The starting design is a helical minibinder of 64 residues that lays its first two helices against the ribosomal processing cysteine protease Prp from Spirochaetaceae.

The target sequence is: MVRASIAAESDGCVRRVEIRGHAGMLQSGGDPVCAAVSVLAKAYALTLTEHPEHRVTGRIDRPGEFLLEIESIGDRGHAQAAGRVLLNGLESIQADQPDHAVIEIVNYTLGK

The starting binder sequence is: SIHISDEEASRFANESREKLREKGDRRGIREVLLAILNVAFSDDPEERQRNALFIYRKHRELFN

Binder helix 1 runs along the target strand bearing Thr57 and Ile60. Helix 2 spans that strand and a neighboring target helix, setting Leu33, Ile36, Leu37, Ala40 and Phe41 against a largely nonpolar surface that includes the target's Ala45, Leu46, Ile60 and Phe66. All structures here are computed models, and every effect on binding is predicted from them, not measured. Each design is made from, and compared with, the best so far, called the reference; edits always refer to the binder.

The first design combines Glu7Arg with Phe41Lys and is strongly disfavored by the calculation. No reliable pose emerges. In the reference, Glu7 on helix 1 only grazes the target, whereas Phe41 nestles among the target's Ile19, Leu26, Ser38, Lys42 and Phe66. Placing a positive charge there, beside another lysine, is probably the costlier edit.

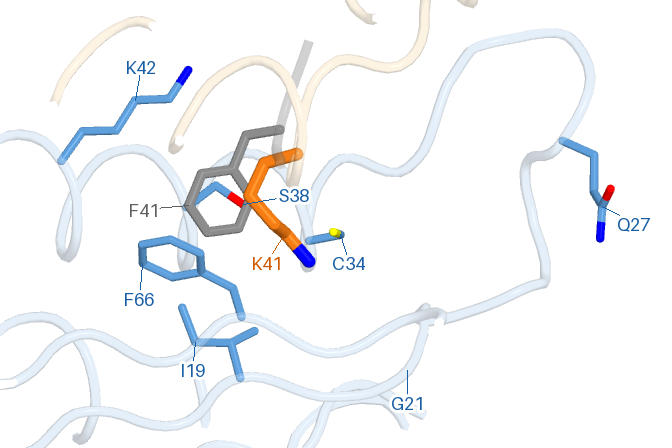
Phe41Lys near target Ile19, Ser38, Lys42 and Phe66, with the old side chain gray, the new one orange and target residues blue. Here and below, any dashes link polar atoms that lie close in one sampled model; a bond that most other predictions lack is treated as absent in the text.

Asp6Tyr with Ile36Ala is disfavored. The tyrosine extends helix 1's contact from target Ile60 to Asp61, Arg62 and Pro63, but the alanine scarcely reaches the strand where Ile36 rested on target Gly58 and Ile60. Binder Arg17 also loses its hold on target Thr57. Added contact at the rim apparently cannot repay these losses.

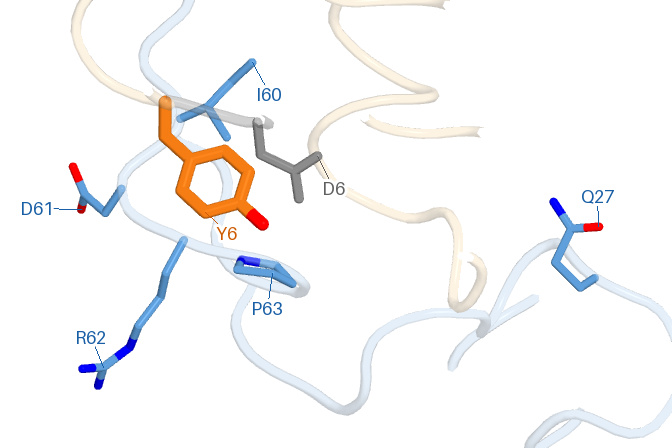
Asp6Tyr beside target Ile60, Asp61, Arg62 and Pro63.

Ser10Glu and Ala40Ile come next, and the calculation strongly disfavors the pair, finding no dependable placement. In the reference, Ser10 hydrogen-bonds to the backbone of target Ile60, and Ala40 fits against target Ile60 and Phe66. Glutamate lacks serine's hydroxyl, and branched isoleucine needs more room than alanine, so either could prevent a close approach.

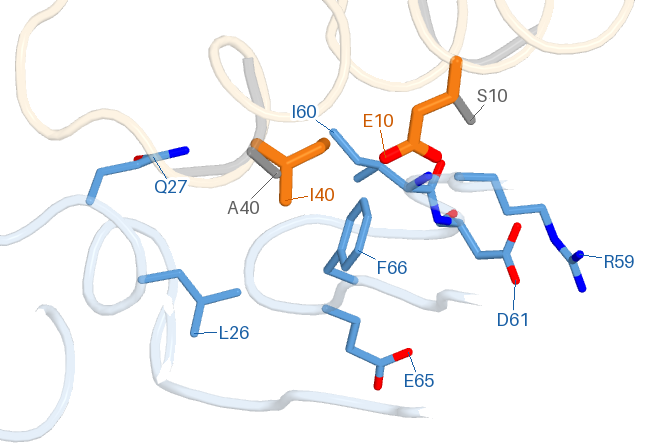
Ser10Glu and Ala40Ile, laid onto the reference pose, with target Gln27, Ile60 and Phe66.

Phe41Ala, made alone, is disfavored. The ring's packing against target Ile19, Leu26, Lys42 and Phe66 disappears, and the remaining methyl merely brushes target Met25 and Ser38. Nearby, binder Val39 loses its backbone hydrogen bond to target Gln27. This isolates a contribution from the phenyl ring, most likely the filling of a nonpolar pocket.

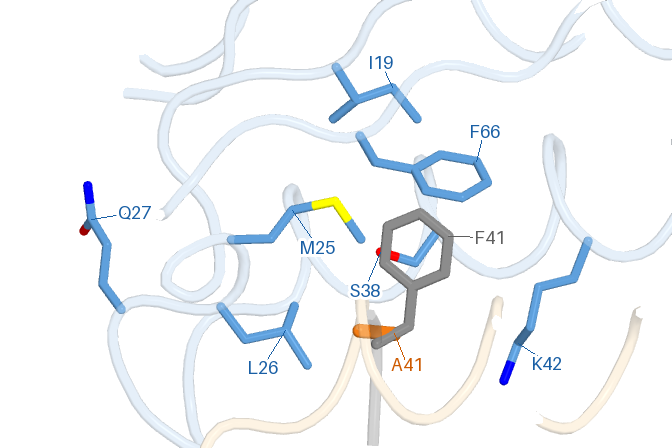
Phe41Ala among target Ile19, Met25, Ser38, Lys42 and Phe66.

When Arg17Ala accompanies Phe41Tyr, the design is heavily disfavored. Shortening Arg17 on helix 1 removes a hydrogen bond to target Thr57 and a salt bridge to target Glu71. The tyrosine hydrogen-bonds to the backbone of target Ile19 but no longer lies against Leu26 or Lys42. Accommodating the hydroxyl may displace the ring, though the two edits' effects cannot be separated.

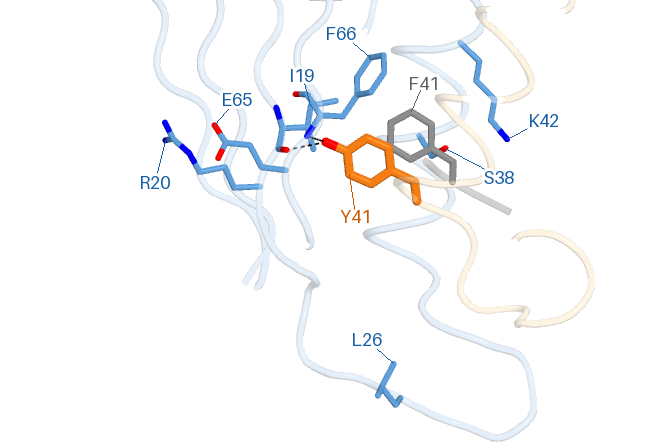
Phe41Tyr with target Ile19, Leu26, Ser38, Lys42 and Phe66.

The single edit Glu18Ile, on helix 1, is disfavored by the calculation. Glu18 sits near the like charge of target Glu71, while isoleucine makes no lasting contact. Relieving repulsion should help, so the local contacts do not explain the result; farther away, binder Val39 and Arg48 lose touch with target Gln27.

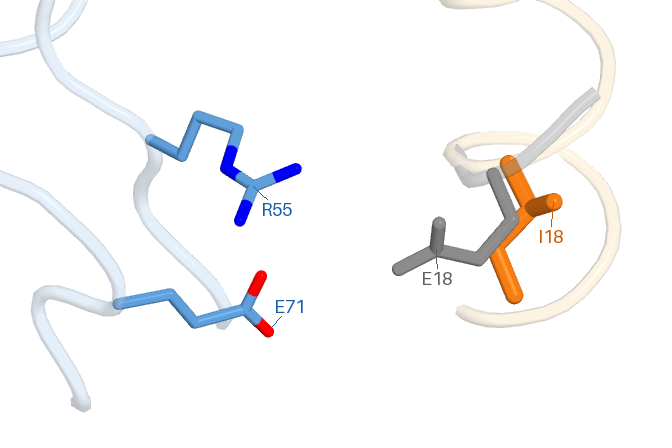
Glu18Ile opposite target Arg55 and Glu71.

Ile36Phe together with Asp43Lys is favored by the calculation. The phenylalanine keeps isoleucine's contacts with target Gly58 and Ile60 and adds Arg59 and Phe66. In the loop after helix 2, binder residue 43 moves from target Gly29 to Leu26. Binder Asn14 and Arg17 gain hydrogen bonds to the strand's backbone, while Arg17 leaves target Thr57. A broad ring plausibly suits the space above a glycine, although neither edit is tested alone. Both pass into the new reference.

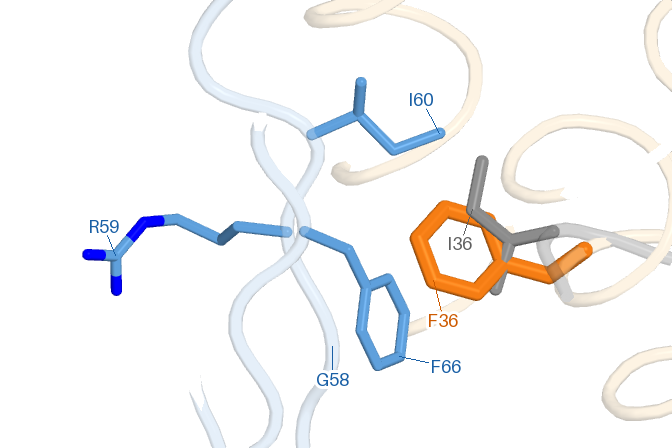
Ile36Phe over target Gly58, Arg59, Ile60 and Phe66.

With Arg26Gln and Leu33Ala, both on helix 2, the calculation shows no clear preference. Arg26 hardly meets target Glu50, whereas glutamine hydrogen-bonds to its backbone. Alanine retains leucine's contact with target Thr49 but gives up Ala45 and Leu46. The gain and loss may cancel, or both may be minor. The reference is unchanged.

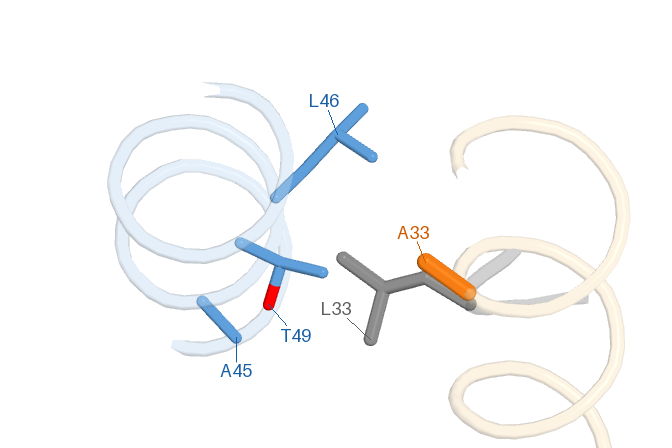
Leu33Ala facing target Ala45, Leu46 and Thr49.

Leu33Ala returns, now with Phe36Tyr, and this design is strongly disfavored, with no trustworthy pose. Because the alanine is tolerated in the preceding design, suspicion falls on the tyrosine. Its hydroxyl may find neither room nor a partner where Phe36 meets target Gly58, Ile60 and Phe66.

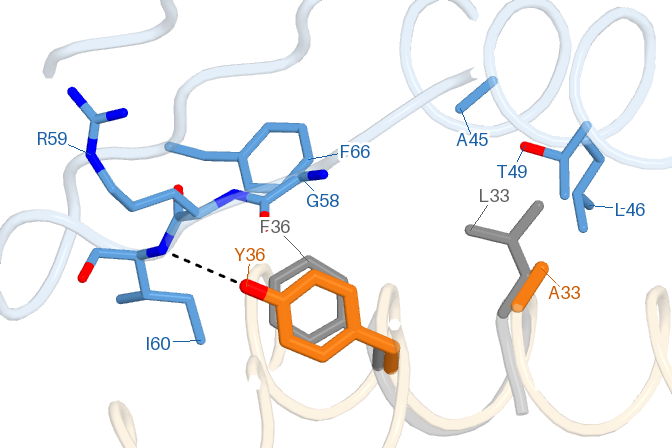
Phe36Tyr and Leu33Ala with target Ala45, Leu46, Thr49, Gly58, Ile60 and Phe66.

Pairing Phe36Tyr with Ala40Met is also strongly disfavored, and the binder cannot be placed with confidence. Phe36 and Ala40 lie one helical turn apart and share the target's Ile60 and Phe66. Enlarging both probably overfills that space.

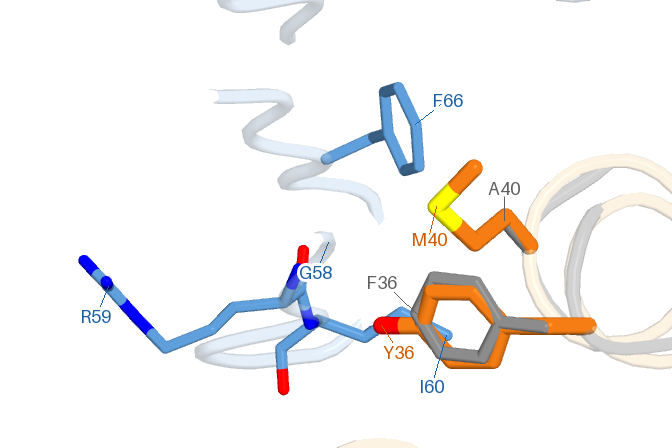
Phe36Tyr and Ala40Met, laid onto the reference pose, with target Gly58, Arg59, Ile60 and Phe66.

The next design carries Asn38Glu and Ala40Leu, which the calculation disfavors by a wide margin. Its pose is again unresolved. In the reference, Asn38 only skims target Lys42, a seemingly agreeable neighbor for glutamate. The likelier difficulty is leucine's bulk where Ala40 meets target Ile60 and Phe66.

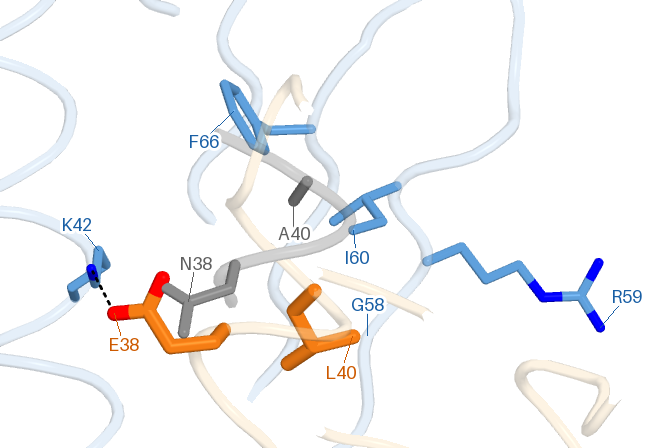
Ala40Leu and Asn38Glu near target Lys42, Ile60 and Phe66.

Leu34Pro on its own is sharply disfavored and yields no credible pose. Leu34 leans on target Leu46, but more than that contact is probably at stake. Proline lacks the amide hydrogen needed within a helix and may kink helix 2 in the middle of its binding face.

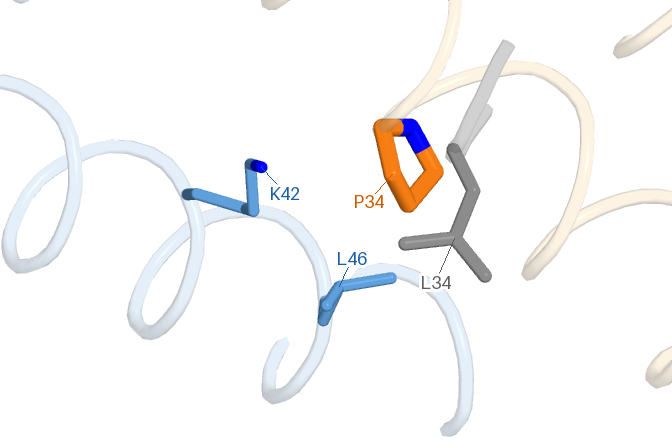
Leu34Pro beside target Lys42 and Leu46.

Ala13Met and Arg17Ile, both on helix 1, give a design that the calculation favors. Ala13 has no persistent contact, whereas methionine reaches target Gly58. Isoleucine trades arginine's hydrogen bond to the backbone of target Val56 for packing against Thr49. Binder Arg21 also leaves the like charge of target Arg55 and bonds to the backbone of target His54. Together the edits appear to widen the nonpolar face, and this design becomes the reference.

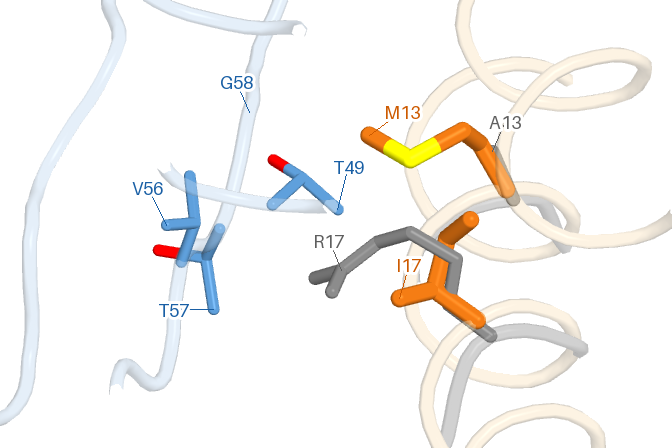
Arg17Ile and Ala13Met with target Thr49, Val56, Thr57 and Gly58.

Glu7Asp with Leu37Pro is strongly disfavored. Binder residue 7 remains at the fringe of target Ile60. Proline keeps leucine's contacts with target Lys42 and Phe66 but loses Ala45. Despite some new contacts elsewhere, binder Ala40 parts from target Phe66, and binder Phe41 from target Ser38 and Lys42, suggesting that proline distorts helix 2.

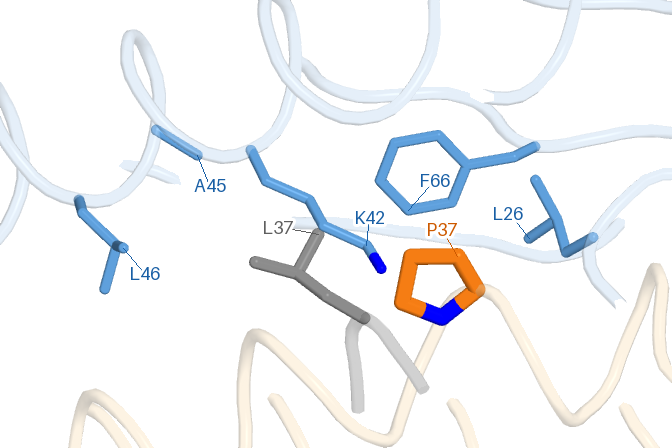
Leu37Pro among target Lys42, Ala45, Leu46 and Phe66.

Glu7Lys is neither favored nor disfavored. Either side chain only grazes target Ile60, so charge at this peripheral position seems to matter little. Binder Phe41 picks up contact with the target's Ala41, but the reference stays as it is.

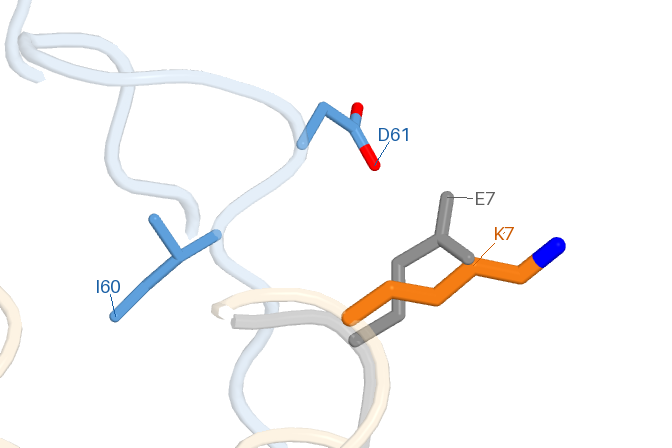
Glu7Lys near target Ile60 and Asp61.

For Leu33Arg with Ser42Ile, the result is a strongly disfavored design without a reliable pose. Ser42, in the binder's loop, has no regular target partner, while Leu33 rests on target Ala45, Leu46 and Thr49. Forcing a long, charged side chain onto that patch is the more plausible cause.

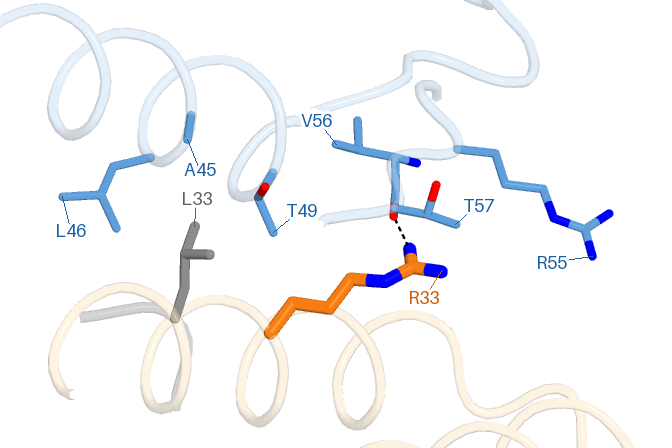
Leu33Arg with target Ala45, Leu46, Thr49 and Arg55.

Leu34Arg alone is favored by the calculation. Arginine largely relinquishes leucine's contact with target Leu46, while binder Arg30 gains a hydrogen bond to that residue's backbone and loses a salt bridge to target Glu50. Binder Arg21 returns to target Arg55. These mixed changes offer no clear explanation, though a polar, helix-compatible residue may suit this edge. The edit is carried into the reference.

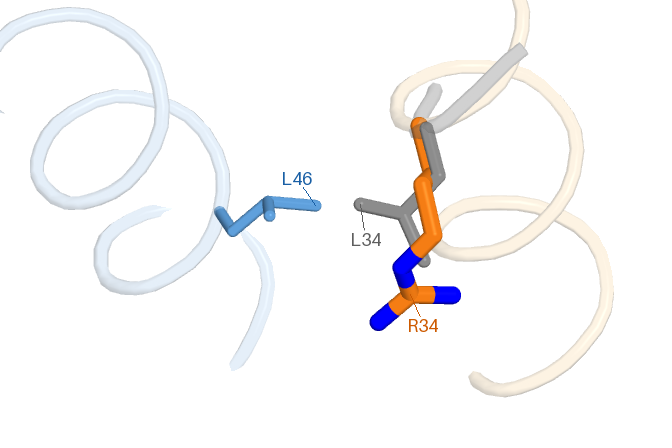
Leu34Arg beside target Leu46.

Arg21Gln combined with Ala40Ser is strongly disfavored, and the pose shifts. Glutamine leaves target Arg55 for Thr49 and the backbones of His51 and His54. Serine keeps target Ile60 and forms a backbone hydrogen bond with Gly64, but loses Phe66. Binder Arg30 also gives up its hydrogen bonds to target Leu46 and Thr49. The new polar contacts seem a poor exchange for the original seating, and either edit could be responsible.

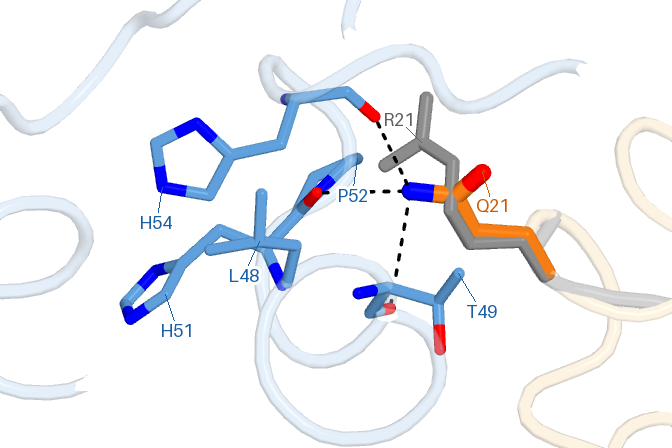
Arg21Gln, with the old binder laid onto the new pose, near target Thr49, His51 and His54.

The best design overall carries Ala13Met, Arg17Ile, Leu34Arg, Ile36Phe and Asp43Lys. The calculation strongly favors it over the start and models its interface with confidence.

Its sequence is: SIHISDEEASRFMNESIEKLREKGDRRGIREVLRAFLNVAFSKDPEERQRNALFIYRKHRELFN

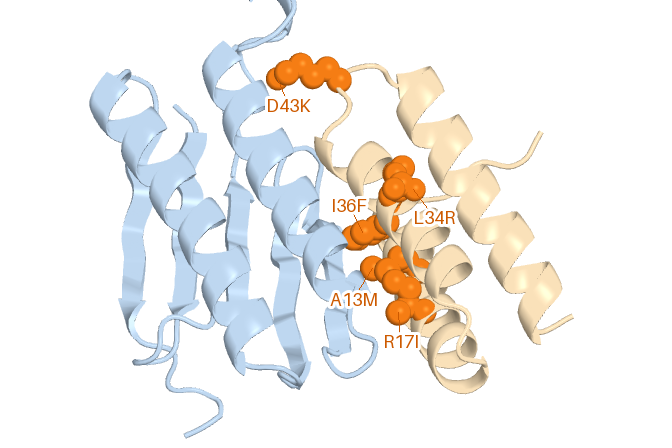
The whole final complex, with the target pale blue, the binder pale orange and side chains that differ from the start as orange spheres.

The predictions favor a binder whose unbroken helix 2 presents a closely fitted nonpolar face. Phenylalanine suits position 41, against target Ile19, Ser38, Lys42 and Phe66, and position 36, over target Gly58 to Ile60. Leu37 and a small Ala40 complete the packing around target Phe66. Leu33 covers target Ala45 and Leu46, although alanine is tolerated there in one pairing. On helix 1, the preferred design has nonpolar side chains at 13 and 17, with Ser10 and Asn14 hydrogen-bonding to the target strand's backbone. Charge is accommodated around the edges: arginine is preferred to leucine at 34, glutamate to isoleucine at 18, and either sign serves at 7.

The predictions argue against proline within helix 2 and against removing the ring at 41. On the less direct evidence of paired edits, they also discourage anything larger than alanine at 40, tyrosine at 36 or 41, and positive charge at 33 or 41.